A cysteine at the start of a helix sits amid the binding site of the target, an anti-sigma factor antagonist from Streptomyces. Around it lie nonpolar side chains, several acidic loop residues and two arginines. All the structures and binding effects described here are computed, and none is measured.

Target sequence: MPETHEPSAPAPAAGPTVLALPGEIDLATVPALSARLDALTARPRPDLVLDLRPTEFIDCAGLGVLCRARNRVLARRGRLRLVTDSARFLRMLRVTGLGGVFEVQPRLPDLPAGTYSRC

Starting minibinder, 66 residues: PKRFDLSKLTPEEREEFDRLFNRNIYDFDNTPEKAKELAEIIIKGLEEKDPKKAKRLRELVEKANQ

Computed backbone of the complex, before any changes:
Amino acid sequence: MPETHEPSAPAPAAGPTVLALPGEIDLATVPALSARLDALTARPRPDLVLDLRPTEFIDCAGLGVLCRARNRVLARRGRLRLVTDSARFLRMLRVTGLGGVFEVQPRLPDLPAGTYSRC
Amino acid sequence: PKRFDLSKLTPEEREEFDRLFNRNIYDFDNTPEKAKELAEIIIKGLEEKDPKKAKRLRELVEKANQ
Repeated sequence: MPETHEPSAPAPAAGPTVLALPGEIDLATVPALSARLDALTARPRPDLVLDLRPTEFIDCAGLGVLCRARNRVLARRGRLRLVTDSARFLRMLRVTGLGGVFEVQPRLPDLPAGTYSRC
Repeated sequence: PKRFDLSKLTPEEREEFDRLFNRNIYDFDNTPEKAKELAEIIIKGLEEKDPKKAKRLRELVEKANQ
């Protein structure tokens, strides 16, 4: 199809997609979560924030889903952030060798409408 | 290197362990000390959610831990 000649306006200001994950991230809940994360990362430069503050439990299946989402995001030059200040979760990352793998922060980022996230 | 020696569990116990802990499918760094620490983190999380499962997972981990 021919290229449109519309001006190079900034892309619509879509801040990151924020997804809160309450309750359990375990073998029972992972299939639905994985499918949702695959969809959210099936775009160029996905920008995803997973809010784990309401997460009550996560096991190795849950960590695997987070690793899969990260790999998909990186392959598309996007960004994945995890939001939590849980000492238990941070220790889990360290003991599994994931201590420097995820971008983790204690609070949601500032997300004013119209603000781009950089890759 | 294995995080846990599942050969020390009966087939029923191994199925139960897989439901409660799930084996690692992503080649996490795995020493006996790190595997035990990870199991403790998961057990403590389960204690808040389901103390009977937490007690059971601790029993299975003890059997499978070297």

In the starting model, the binder's Phe21, on helix 1, rests against that cysteine, Cys60. The following loop reaches the target's Ala61, Thr96 and Leu98, while helix 2 runs from the target's Val95 past Met92 to Phe57. Each variant is made from the current lead, the best design up to that point.

## Asn22 to Trp

Of the starting design and the Asn22 to Trp variant, the better predicted binder is the starting design. Asn22, in the binder's loop, lies against the target's Ala61, and with Trp there the complex cannot be placed reliably. The indole may be too bulky this close to the target. Asn is retained.

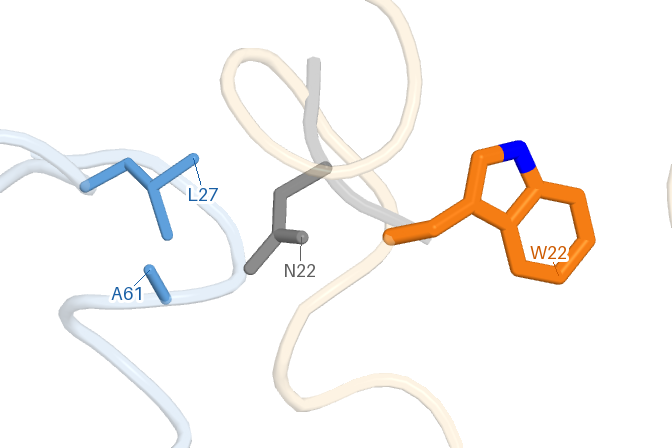
Asn22 to Trp, with the old side chain in gray, the new one in orange and the target's Leu27 and Ala61 in blue. Throughout, dashed lines are the polar contacts of just the one model drawn; the text counts only contacts that most of the models share.

## Leu38 to Ala

Taken alone, Leu38 to Ala is expected to weaken binding, so the current lead stands. From helix 2, Leu38 spans the target's Cys60, Val95 and Thr96. The Ala variant has no dependable bound model, probably because a methyl group leaves this largely nonpolar space unfilled.

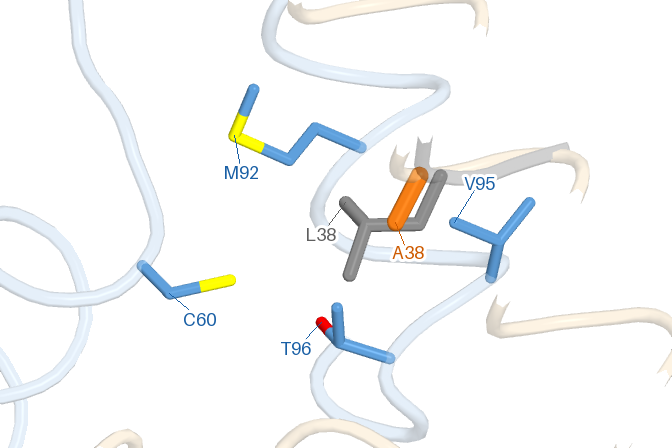
Leu38 to Ala, laid onto the earlier design's pose, with target Cys60, Met92, Val95 and Thr96.

## Lys34 to Ser

Helix 2 receives the mutation Lys34 to Ser. The predicted outcome for binding is a decline, and Lys stays. Although Lys34 only grazes the target's Val95, the variant's position on the target becomes uncertain. So light a contact explains little, but Ser may be too short to cover Val95 or less supportive of the helix.

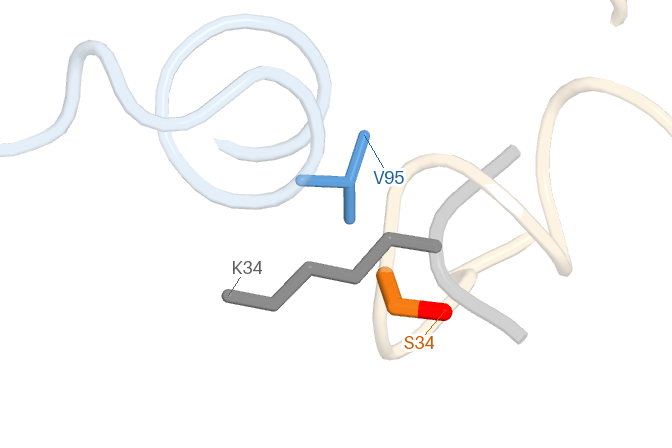
Lys34 to Ser beside target Val95.

## Ile41 to Asp

Between the current lead and the Ile41 to Asp variant, prediction favors the current lead. Ile41, midway along helix 2, nestles among the target's Arg88, Arg91, Met92 and Val95. Asp yields no convincing complex despite the nearby positive charges, which suggests that this spot calls for nonpolar packing against Met92, Val95 and the arginine stems.

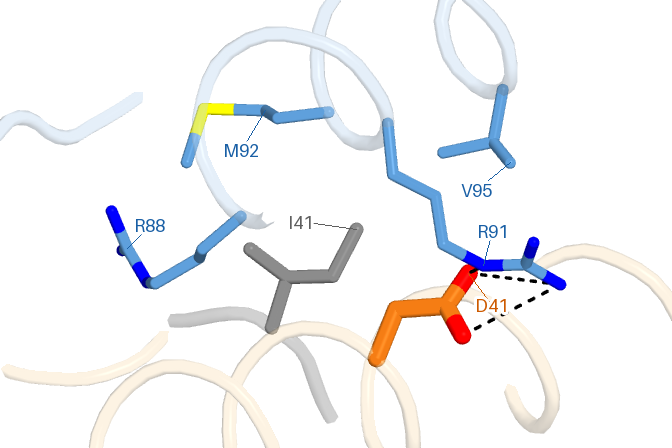
Ile41 to Asp among target Arg88, Arg91, Met92 and Val95.

## Glu37 to Asp

On its own, Glu37 to Asp gives a variant predicted to bind less tightly than the current lead, and it is dropped. Glu37, on helix 2, lies against the target's Val95 and Arg91 and forms a salt bridge with the latter. Asp keeps the charge, yet no clear binding mode emerges. Its shorter reach or lower helix propensity may be responsible.

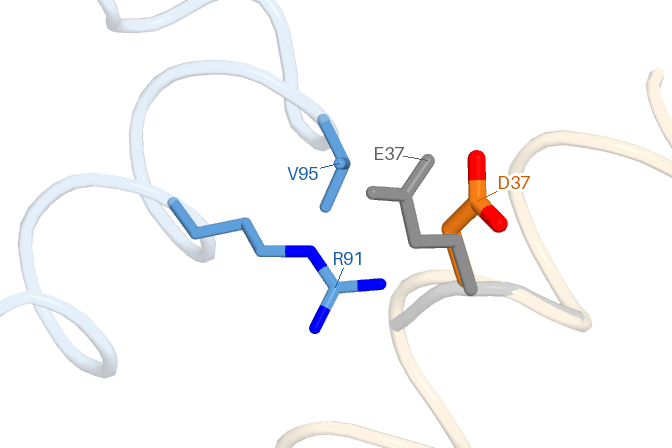
Glu37 to Asp, laid onto the earlier design's pose, with target Arg91 and Val95.

## Lys44 to Glu

The binder is changed on helix 2: Lys44 to Glu. The computed outcome is an improvement, and this variant becomes the current lead. Lys44 merely brushes the target's Arg88, whereas Glu44 forms a salt bridge with its Arg91. The binder's Glu37 gives up both its packing and its salt bridge with Arg91, so the arginine has changed partners. The benefit plausibly comes from replacing a positive charge with a negative one beside two arginines.

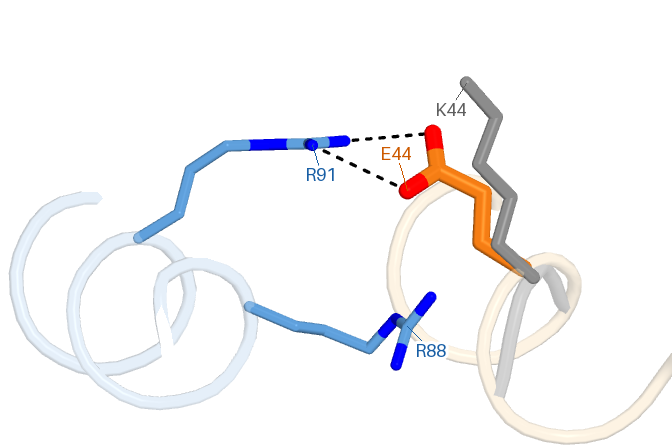
Lys44 to Glu with target Arg88 and Arg91.

## Asp29 to Val

Of the current lead and the Asp29 to Val variant, the better modelled binder is the variant, which is carried forward. Asp29, in the loop, has no lasting contact with the target, while Val29 settles onto its Val95 and Thr96. The binder's Phe28 also gains the target's Leu63 and Gly64, though Phe21 loses Cys60. Both the added nonpolar packing and a reseated loop may contribute.

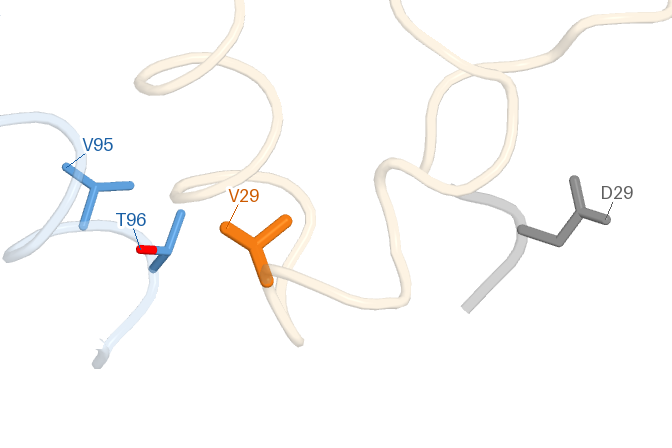
Asp29 to Val, with the old binder laid onto the new pose, beside target Val95 and Thr96.

## Arg19 to Met

Taken alone, the Arg19 to Met variant is expected to bind about as tightly as the current lead. Arg19, on helix 1, skims the target's Leu27, and Met makes fuller contact with it. That extra nonpolar contact seems to count for little, and Arg is kept.

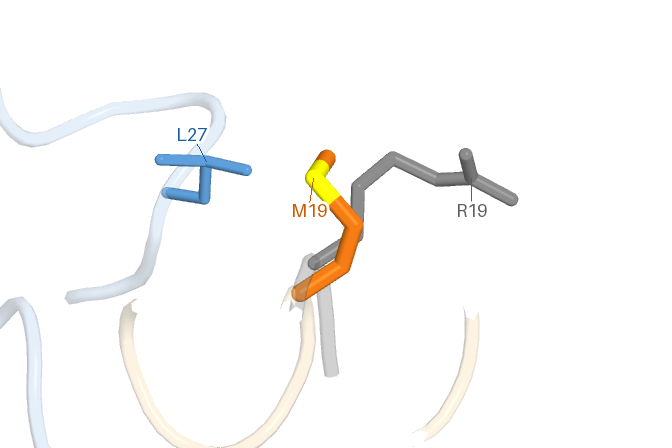
Arg19 to Met beside target Leu27.

## Phe28 to Glu

The binder's loop takes the mutation Phe28 to Glu. The predicted result is a large decline in binding, so Phe remains. In the current lead its ring covers the target's Cys60, Leu63 and Gly64, whereas Glu makes only glancing contact with Thr96 and Leu98. The binder's Ile25 picks up Cys60, and its Val29 loses Val95. A carboxylate is probably a poor match for this uncharged helical surface, where glycine leaves room for a flat ring.

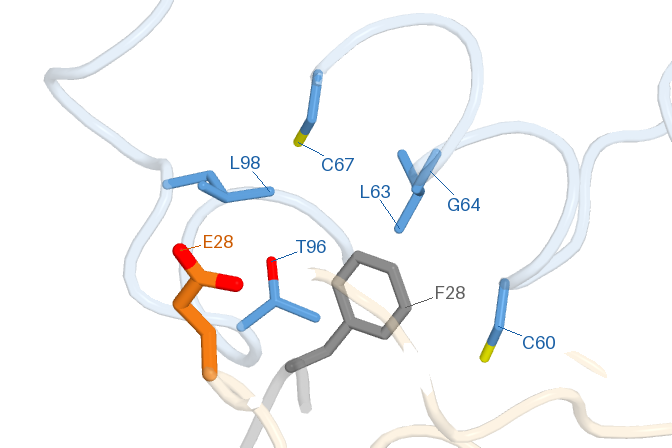
Phe28 to Glu with target Cys60, Leu63, Gly64, Thr96 and Leu98.

## Phe28 to Met

Compared with the Phe28 to Met variant, the current lead is the better predicted binder and stays in place. Met leaves the target's Cys60, Leu63 and Gly64 for Leu98, while the binder's Ile25 takes up Cys60 and Leu63. The penalty is smaller than with Glu, suggesting that nonpolar character helps but that the ring's shape matters too.

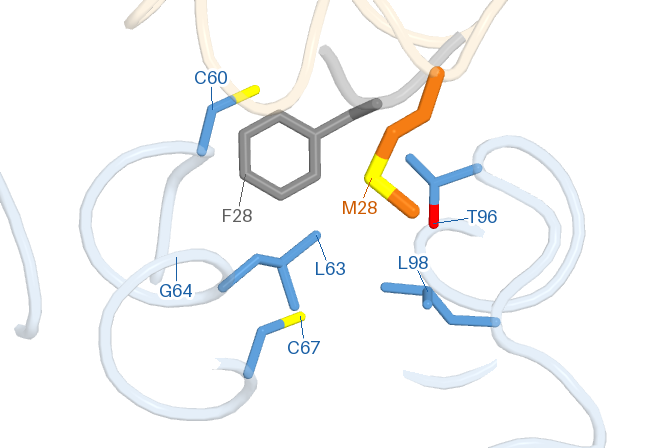
Phe28 to Met with target Cys60, Leu63, Gly64, Thr96 and Leu98.

## Lys34 to Trp

By itself, Lys34 to Trp is predicted to make binding far weaker, and it is set aside. In the current lead, Lys34 rests on the target's Val95, but the Trp variant finds no well-defined placement. A broad, rigid ring may not fit where a slender, flexible chain does.

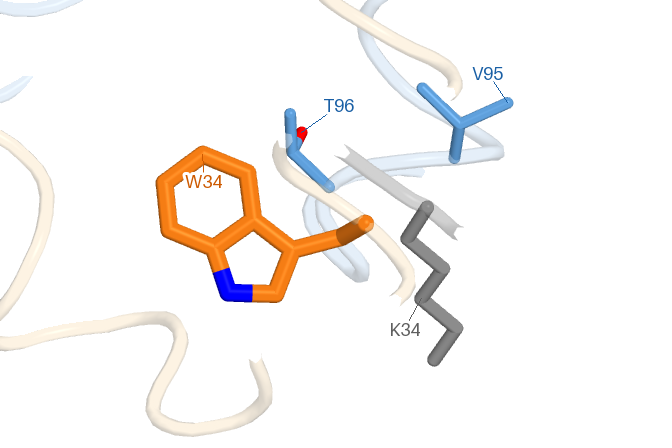
Lys34 to Trp near target Val95 and Thr96.

## Asn22 to Ser

A mutation is made in the loop: Asn22 to Ser. Modelled binding improves, making this variant the current lead. Asn22 by now lies against the target's Cys60, while Ser instead forms a hydrogen bond with its Asp59. The binder's Phe21 also regains Cys60. Together with the Trp variant at position 22, this suggests a tight space suited to a small hydrogen-bond donor.

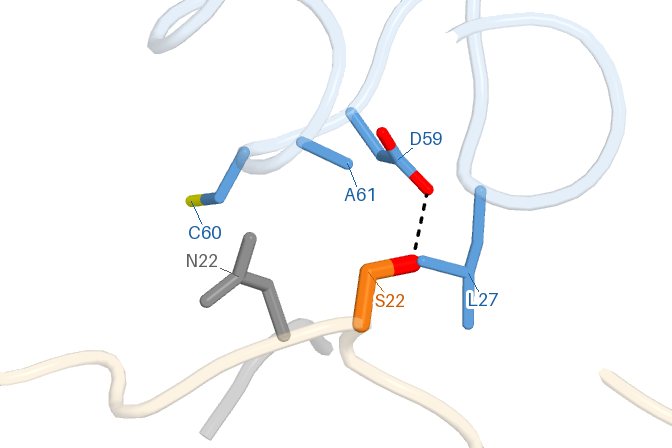
Asn22 to Ser with target Leu27, Asp59, Cys60 and Ala61.

## Phe21 to Val

Of the current lead and the Phe21 to Val variant, the stronger computed binder is the variant, and Val is adopted. Phe21 leans on the target's Cys60, whereas Val21 makes a backbone-to-backbone hydrogen bond with it. The binder's Leu38 also trades Cys60 for the target's Met92. Since the new bond involves no side chain, Val presumably helps indirectly, by letting the main chains approach.

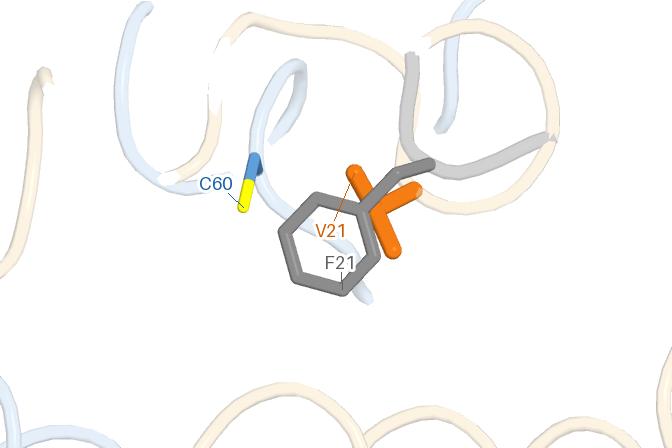
Phe21 to Val beside target Cys60.

## Gly45 to Leu

Taken alone, the Gly45 to Leu variant is expected to bind less tightly than the current lead, so Gly stays. Gly45, on helix 2, scarcely reaches the target's Phe57 and Arg88, and Leu presses against both. The binder's Glu44 gains packing and a salt bridge with Arg88, but its Ile42 loses Phe57. Leu may be displacing a better contact than it supplies.

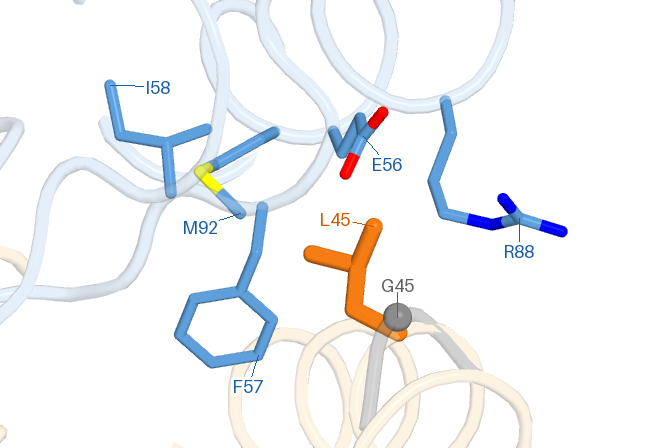
Gly45 to Leu with target Glu56, Phe57, Ile58, Arg88 and Met92.

## Gly45 to Tyr

The same position takes another mutation: Gly45 to Tyr. Predicted binding is essentially unchanged, and the current lead is kept. Tyr spreads across the target's Glu56, Phe57, Ile58, Arg88 and Met92. As with Leu, the binder's Glu44 engages Arg88 and its Ile42 loses Phe57. The ring's wider coverage perhaps just repays that loss.

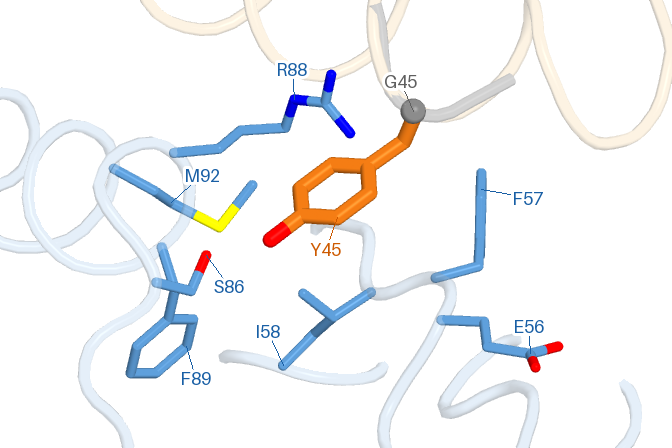
Gly45 to Tyr with target residues including Glu56, Phe57, Ile58, Arg88 and Met92.

## Lys34 to Glu

Of the current lead and the Lys34 to Glu variant, neither is predicted to bind appreciably better, and Lys is retained. Both side chains lie on the target's Val95. Elsewhere in the binder, Val21 gains packing against Cys60 and Leu38 against Val95, while Val29 loses Val95. Read alongside Ser and Trp, this reversal suggests that a long, flexible chain matters more here than the sign of its charge.

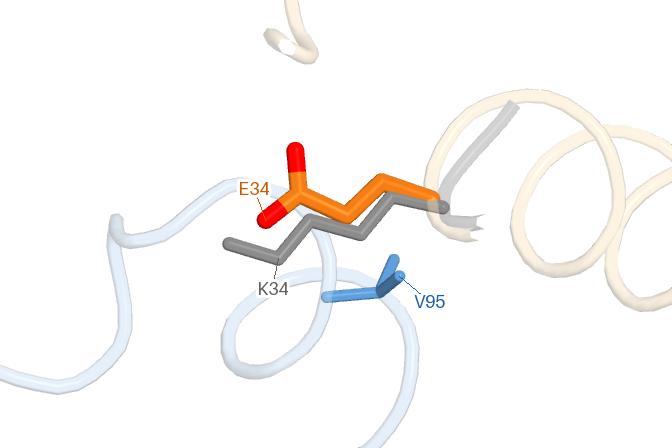
Lys34 to Glu beside target Val95.

## The best design and what the target wants

The best design carries Phe21 to Val, Asn22 to Ser, Asp29 to Val and Lys44 to Glu. It is predicted to bind far better than the starting design, and its interface is modelled with confidence.

Final sequence: PKRFDLSKLTPEEREEFDRLVSRNIYDFVNTPEKAKELAEIIIEGLEEKDPKKAKRLRELVEKANQ

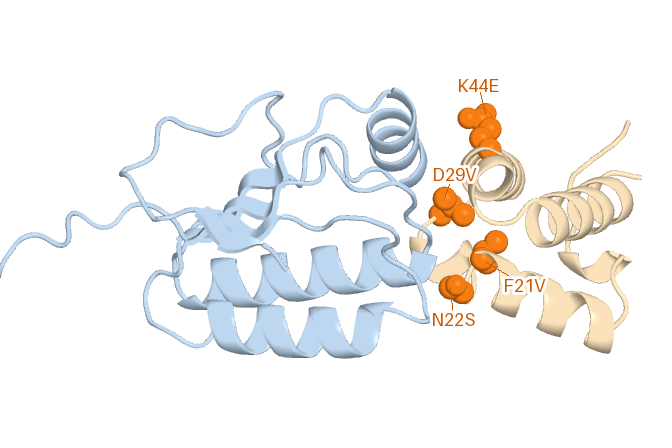
The whole final complex, with the target in pale blue, the binder in pale orange and side chains that differ from the start as orange spheres.

Around the target's Cys60, the predictions favor a close approach. That means a compact Val at binder position 21, whose backbone bonds to the cysteine, a small donor at 22 for Asp59, and an aromatic ring at 28 over Cys60, Leu63 and Gly64.

Along the target helix bearing Met92, Val95 and Thr96, they favor branched nonpolar side chains at binder positions 29, 38 and 41. These are flanked by a long, flexible residue at 34, Glu at 37, and Glu at 44 to pair with the target's Arg91. The binder's Ile42, Leu46 and Lys49 cover the target's Phe57, with Lys49 also bridging to Asp26, although no variant tests these three.

The predictions argue against acidic residues at binder positions 28 and 41, Met in place of the ring at 28, shortened side chains at 34, 37 and 38, and Trp at 22 or 34. Added contact alone is not enough: Met at 19 and Tyr at 45 bring no expected gain, and Leu at 45 lowers predicted binding.